The surface covered by the binder lay on helices of a cell division inhibitor from Pseudomonadota, where leucine, isoleucine and aromatic side chains were interspersed with arginines and a few neutral polar residues. The binder was a 64-residue helical minibinder. Every structure and binding effect described here was predicted by computation rather than measured.

Target sequence: MTPSIFAPPYSYHDDDRVPDFDDSGPVTVMDGECALCSTGARLIARFDRAGEFRICRTQTKLGQALLSHYQLDPDDPESWLYIEDGKAYTSLDGLIRAGKRVGGIGRILQILRLLPRAAQDWLYRRIARNRYRLFGRTQMCELPDPALRKRLME

Starting binder sequence: DEIIERLLRLAERMLRFLDEALARIADDDDDDDDGYAYDILEFFRMFIKFIRFLLRDILRERNQ

Folding the sequences together gives this model.
Amino acid sequence: MTPSIFAPPYSYHDDDRVPDFDDSGPVTVMDGECALCSTGARLIARFDRAGEFRICRTQTKLGQALLSHYQLDPDDPESWLYIEDGKAYTSLDGLIRAGKRVGGIGRILQILRLLPRAAQDWLYRRIARNRYRLFGRTQMCELPDPALRKRLME
Amino acid sequence: DEIIERLLRLAERMLRFLDEALARIADDDDDDDDGYAYDILEFFRMFIKFIRFLLRDILRERNQ
Repeated sequence: MTPSIFAPPYSYHDDDRVPDFDDSGPVTVMDGECALCSTGARLIARFDRAGEFRICRTQTKLGQALLSHYQLDPDDPESWLYIEDGKAYTSLDGLIRAGKRVGGIGRILQILRLLPRAAQDWLYRRIARNRYRLFGRTQMCELPDPALRKRLME
Repeated sequence: DEIIERLLRLAERMLRFLDEALARIADDDDDDDDGYAYDILEFFRMFIKFIRFLLRDILRERNQ
């Protein structure tokens, strides 16, 4: 089983299940009920000075469609999605790319490239399978942070 | 095994320190938002929790 997604750039434009959305900047598809994902989203909002990142919760219609498009289980996906320039990335590779795009201290995530891809995927799977047990639950859409809320997609 | 246990004890001390630090930031009545510090420390706390989990998992497998 490979966690990597191999699809043509902008393939979701040809998928009738996927509503039109603003893909001019990076779009992340992450769990809107996971405390880890909510903390990550707040950090994105704090460091994304250009305001270009958008956050799509997996529970939304758009999130469900994007997960299905990339053949991930919309109800329990094994990986989040980082979509940049029409291309989707998963696992820690998505995190590395998001850190590079946001810049600043986010660039330190590049050190994860020193790990073989198998190690990256193993670490991600341990996090993803235990995320609620380790970090708890929250409702991302109910967080009061204005910077985060303006980045949330419907 | 001893290195793993030492790292586990270090992780637990770090978590106690981070819990206290986050509690102090949350109790601050300062209207100026220290959100950068809180969010960074909260992320670091989650990272240490994950490291603790991995260390416990490794130790459990080696003792079976």

The first variant carried Phe43→Met, in the binder's second helix. The starting design had no reliable placement on the target, so no contacts could be assigned to the phenylalanine. Predicted binding was improved, and the variant became the working design. Met43 lay against target Leu36, Thr39 and Leu43, suggesting that a flexible, nonpolar chain fitted this patch better than a rigid ring.

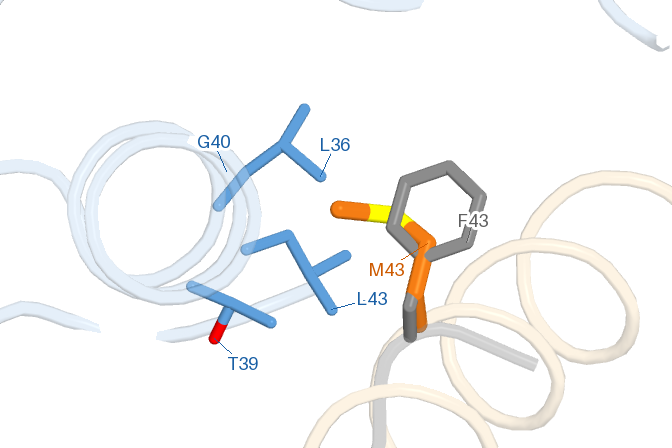
Phe43→Met, with the old side chain in gray, the new one in orange, and target Leu36, Thr39, Gly40 and Leu43 in blue. In every panel, a dashed line is a polar contact in that particular model; the text follows the consensus of the predictions, so the two can differ.

Glu42→Gln + Phe53→Gln changed a glutamate that touched target Thr39 and a ring that rested on target Arg126, Asn130 and Leu134. The pair was predicted to impair binding and was dropped. The binder could no longer be placed reliably; loss of the ring's broad nonpolar surface was a possible cause, though neither change was isolated.

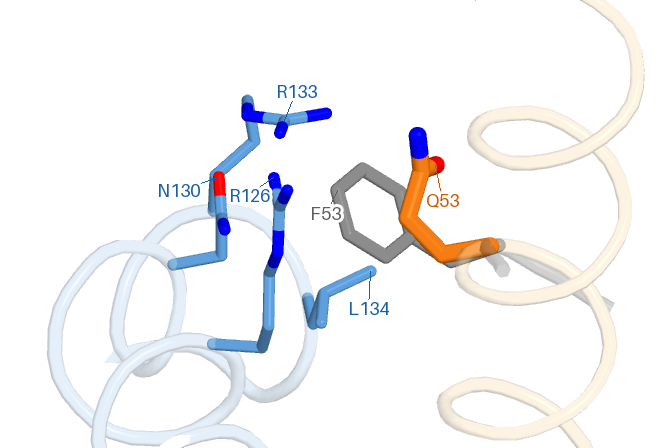
Phe53→Gln beside target Arg126, Asn130, Arg133 and Leu134.

Asp39→Arg + Phe53→Gln replaced the same ring along with an aspartate that touched target Leu43 and formed salt bridges with target Arg42 and Arg46. The calculation strongly disfavored this variant, and no dependable complex emerged. A positive charge facing two arginines probably turned attraction into repulsion, adding to any cost of losing the ring.

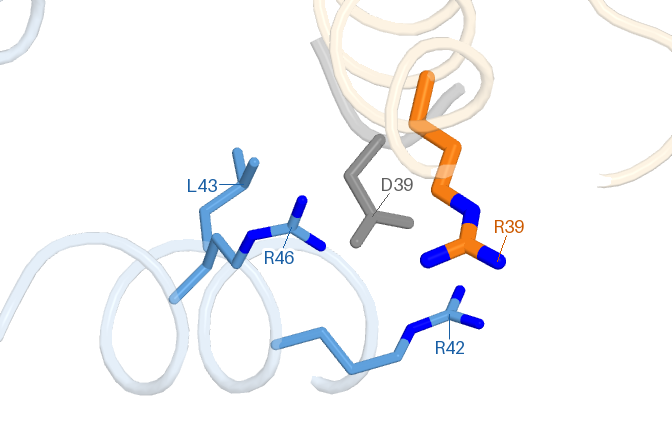
Asp39→Arg with target Arg42, Leu43 and Arg46.

Gly35→Tyr + Met43→Asn + Phe53→Glu altered a glycine whose backbone hydrogen-bonded to target Arg46, the methionine on target Leu36 and Leu43, and the ring on target Leu134. By the model, this variant was far less likely to bind. Its position on the target was uncertain, plausibly because two nonpolar contacts had been given to side chains that are costly to remove from water.

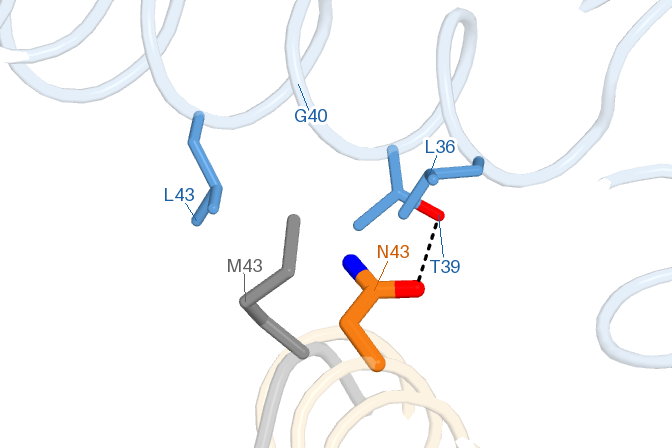
Met43→Asn with target Leu36, Thr39, Gly40 and Leu43.

In Tyr36→Glu + Glu42→Thr, the old tyrosine had lain against target Arg46 and Phe47 and hydrogen-bonded to that arginine's backbone, while the glutamate had touched target Thr39. Predicted binding was essentially unchanged, and the working design stayed as it was. Both new side chains kept the same neighbors, although the hydrogen bond disappeared, so these positions appeared to accept some variety.

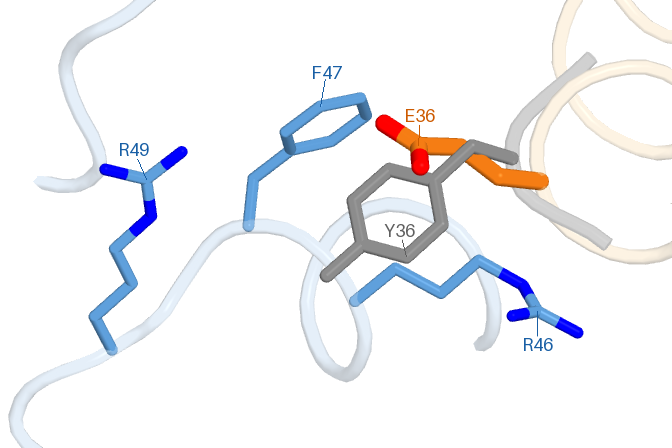
Tyr36→Glu near target Arg46, Phe47 and Arg49.

Tyr36→Pro + Glu42→Met + Lys49→Gln revisited those two positions and added a lysine that only grazed target Leu134 and Phe135. The calculation showed no clear preference, and the changes were not kept. Pro36 touched only target Phe47, Met42 stayed on target Thr39, and Gln49 met target Phe135 while hydrogen-bonding to the backbone of target Leu134. Gains and losses may have cancelled.

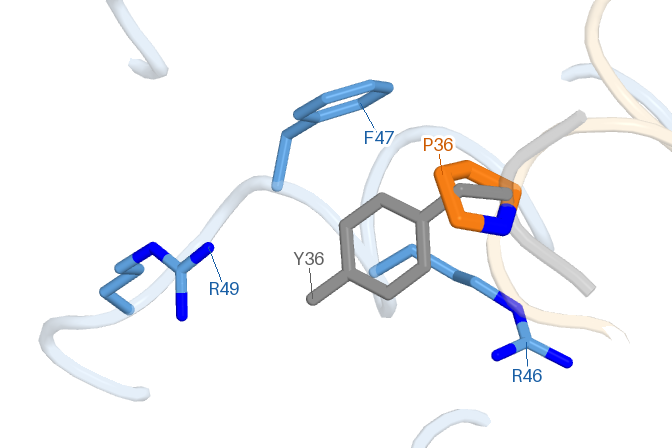
Tyr36→Pro near target Arg46, Phe47 and Arg49.

Gly35→Lys + Glu42→Arg replaced the glycine bonded to target Arg46 and the glutamate beside target Thr39. Predicted binding was greatly reduced, leaving no trustworthy arrangement of the two chains. Both changes brought positive charge toward target Arg42 and Arg46, making repulsion a likely explanation.

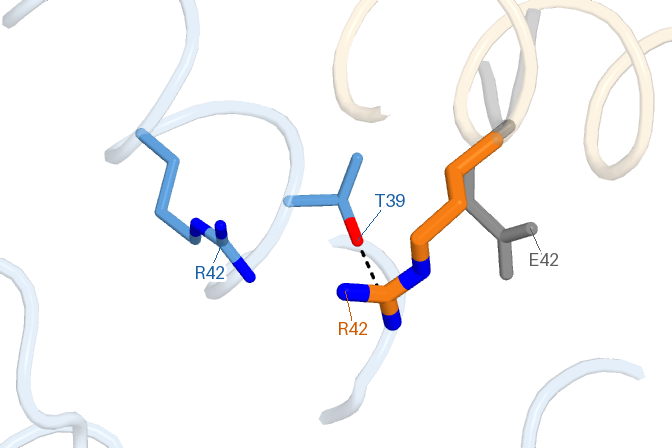
Glu42→Arg with target Thr39 and Arg42.

Leu7→Gly + Met46→His + Arg56→Ala involved one interface residue, the methionine, which touched target Ala35, Leu36, Thr39 and Phe135. Binder Leu7, in the first helix, and Arg56 had no lasting contact with the target. The variant was about as likely to bind as the working design, by the model, and was not adopted. His46 kept the methionine's neighbors and added a hydrogen bond to target Thr39, while binder Glu42 gained a hydrogen bond to that threonine and a salt bridge to target Arg42. Any benefit may have been offset by placing glycine in a helix.

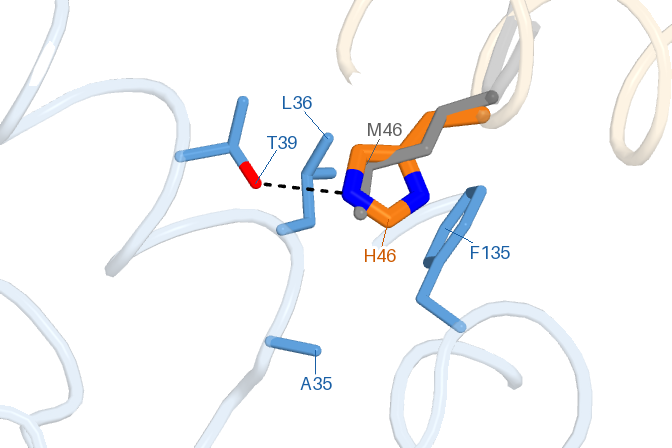
Met46→His among target Ala35, Leu36, Thr39 and Phe135.

The single change Phe50→Leu replaced a ring seated on target Leu123, Arg126 and Ile127. It was predicted to impair binding, and the binder lost its well-defined placement. Since leucine is also nonpolar, this site seemed to need the size or flat shape of the ring as well.

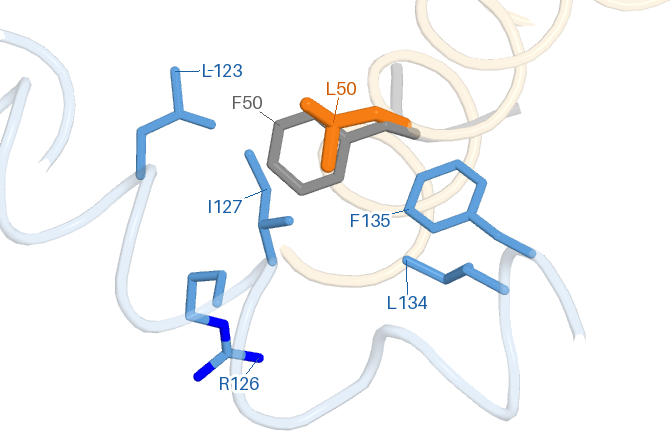
Phe50→Leu with target Leu123, Arg126, Ile127, Leu134 and Phe135.

Asp39→Val + Glu42→His + Phe50→Met changed that ring again, together with the aspartate paired with target Arg42 and Arg46 and the glutamate on target Thr39. This combination was strongly disfavored by the calculation, and its contacts could not be read with confidence. Removing two acids near the arginines and an aromatic group elsewhere probably weakened separate parts of the interface at once.

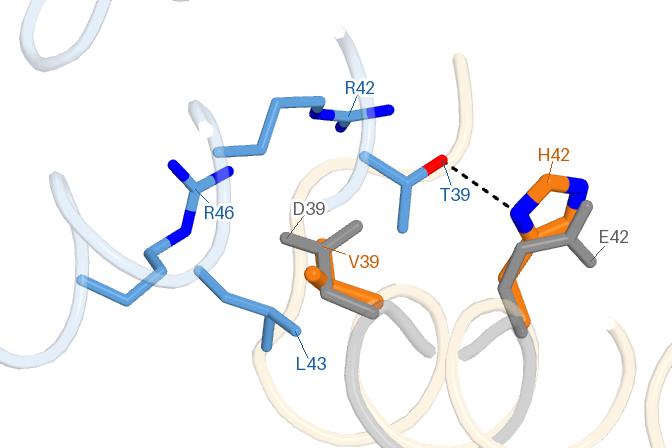
Asp39→Val + Glu42→His with target Thr39, Arg42, Leu43 and Arg46.

Gly35→Leu + Met46→His replaced the glycine bonded to target Arg46 and the methionine among target Ala35, Leu36, Thr39 and Phe135. Predicted binding was improved, and both changes joined Met43 in the working design. Leu35 leaned on target Arg46 in place of the backbone bond. His46 again hydrogen-bonded to target Thr39, and binder Glu42 again gained its bonds to target Thr39 and Arg42. These polar contacts and leucine's greater preference for helices could both have helped, but their shares could not be separated.

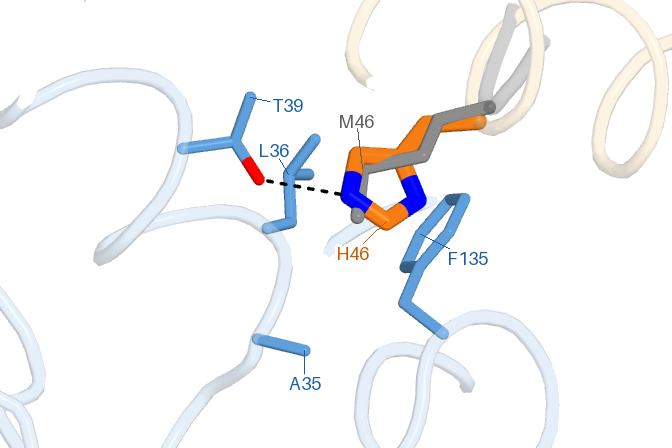
Met46→His with target Ala35, Leu36, Thr39 and Phe135.

Tyr36→Phe removed the hydroxyl from a side chain that touched target Arg46 and Phe47 and bonded to the arginine's backbone. Predicted binding was reduced. The ring kept both neighbors but lost the hydrogen bond. That loss was an incomplete explanation, because the glutamate and proline variants had lacked the bond at no net cost, albeit alongside other changes.

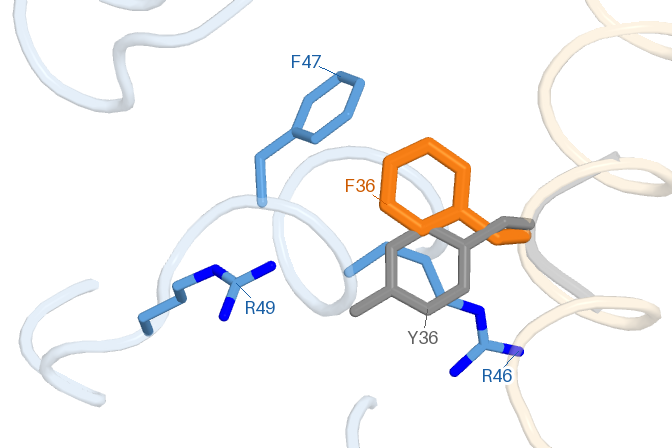
Tyr36→Phe beside target Arg46, Phe47 and Arg49.

Leu35→Trp + Met43→His exchanged the leucine on target Arg46 and the methionine on target Leu36, Thr39 and Leu43. The model made binding much less likely and gave no settled complex. A polar ring at binder position 43 may have suited the leucines poorly, in line with the phenylalanine and asparagine results, though the bulky tryptophan could also have interfered.

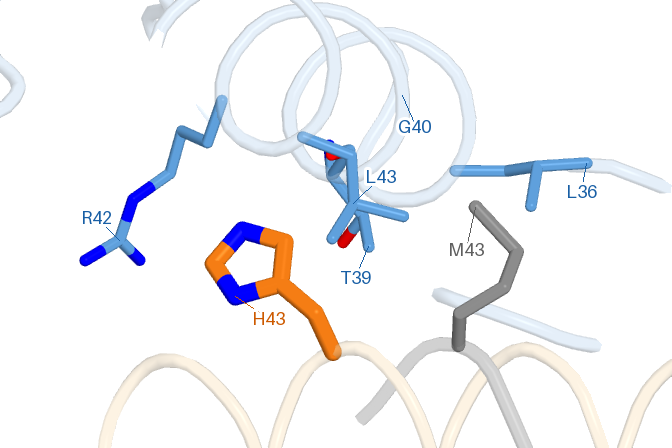
Met43→His with target Leu36, Thr39, Gly40, Arg42 and Leu43.

In Lys49→Arg + Phe50→Ala + Phe53→Asn, the lysine had by then formed a hydrogen bond to the backbone of target Leu134. One ring had covered target Leu123, Arg126 and Ile127, the other target Asn130 and Leu134. The variant was predicted to impair binding severely and could not be positioned reliably. Stripping both rings presumably removed much of the nonpolar contact at this end of the helix.

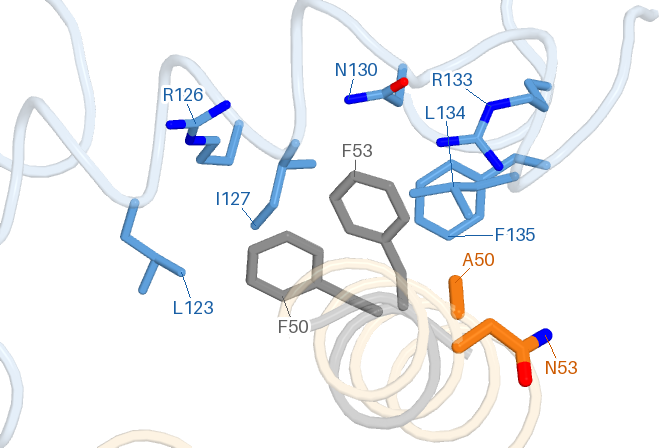
Phe50→Ala + Phe53→Asn with target Leu123, Arg126, Ile127, Asn130 and Leu134.

Tyr36→Gln + Ile40→Leu + Phe53→Leu changed the tyrosine on target Arg46 and Phe47, an isoleucine also on target Phe47, and the ring on target Asn130 and Leu134. Predicted binding was sharply reduced, with no credible bound structure. No single change could be blamed, although every variant lacking binder Phe53 had fared badly.

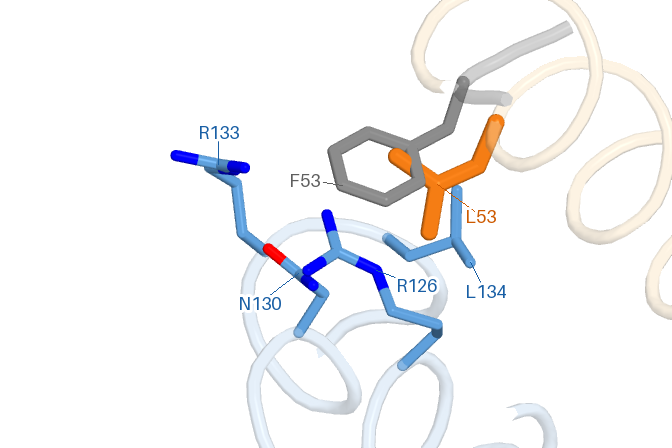
Phe53→Leu beside target Arg126, Asn130, Arg133 and Leu134.

Glu2→Ser + Tyr36→Lys + Glu42→Gln replaced a loop residue with no persistent target contact, the tyrosine bonded to target Arg46, and the glutamate bonded to target Thr39 and Arg42. The calculation strongly favored this variant, and all three changes entered the working design. Lys36 lay against target Arg46 and Phe47, Gln42 touched target Thr39, and Ser2 had no regular partner. The contacts did not explain the gain, since hydrogen bonds and a salt bridge were lost.

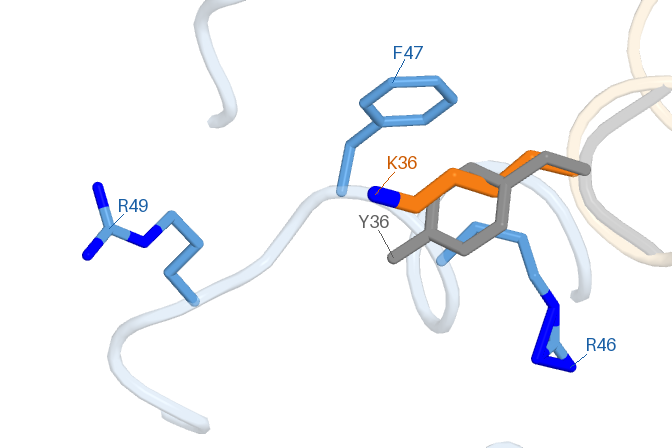
Tyr36→Lys near target Arg46, Phe47 and Arg49.

Ile40→Leu, on its own, altered the branching of a side chain that touched target Phe47 and Ile105. Predicted binding was about unchanged, so isoleucine was retained. Leucine kept both contacts and also reached target Leu43, suggesting room for either shape.

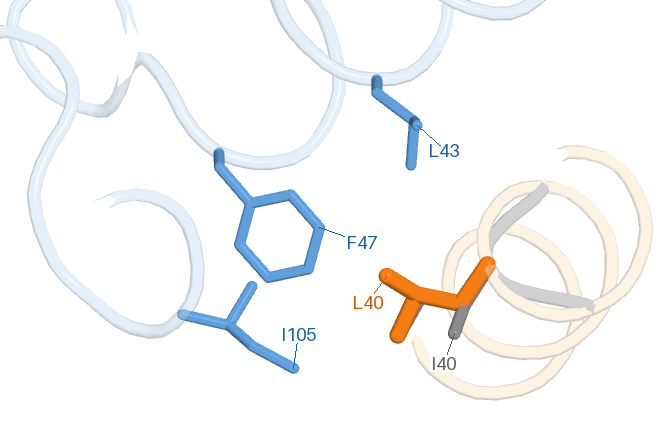
Ile40→Leu with target Leu43, Phe47 and Ile105.

The best design overall carried Glu2→Ser + Gly35→Leu + Tyr36→Lys + Glu42→Gln + Phe43→Met + Met46→His. Its predicted binding was greatly improved over the start, and its interface was modelled with confidence.

Final binder sequence: DSIIERLLRLAERMLRFLDEALARIADDDDDDDDLKAYDILQMFRHFIKFIRFLLRDILRERNQ

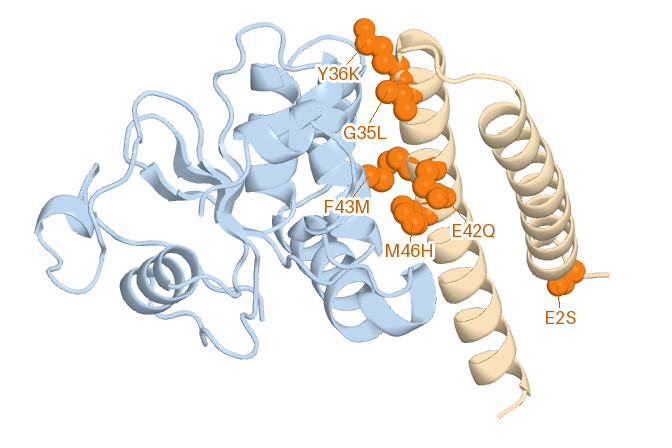
The whole final complex, with the target in pale blue, the binder in pale orange, and side chains that differ from the start as orange spheres.

The predictions favored an interface carried by the binder's second helix. At one end they favored an acid, Asp39, facing target Arg42 and Arg46, with isoleucine or leucine at binder position 40 against target Phe47 and Ile105. In the middle they preferred flexible, nonpolar Met43 on target Leu36 and Leu43, and accepted His46 bonded to target Thr39, which helped when paired with binder Leu35. Farther along they favored aromatic Phe50 on target Leu123, Arg126 and Ile127 and, judging from combined changes, Phe53 on target Asn130, Arg133 and Leu134. Binder Lys49, bonded to the backbone of target Leu134, and Leu54, on target Trp122, completed the interface. Binder positions 36 and 42 were more permissive, with lysine and glutamine in the best combination. The calculations disfavored variants that replaced either interface phenylalanine, put a ring or polar group at binder position 43, removed Asp39, or placed arginine at binder position 39 or 42, near the target's own arginines.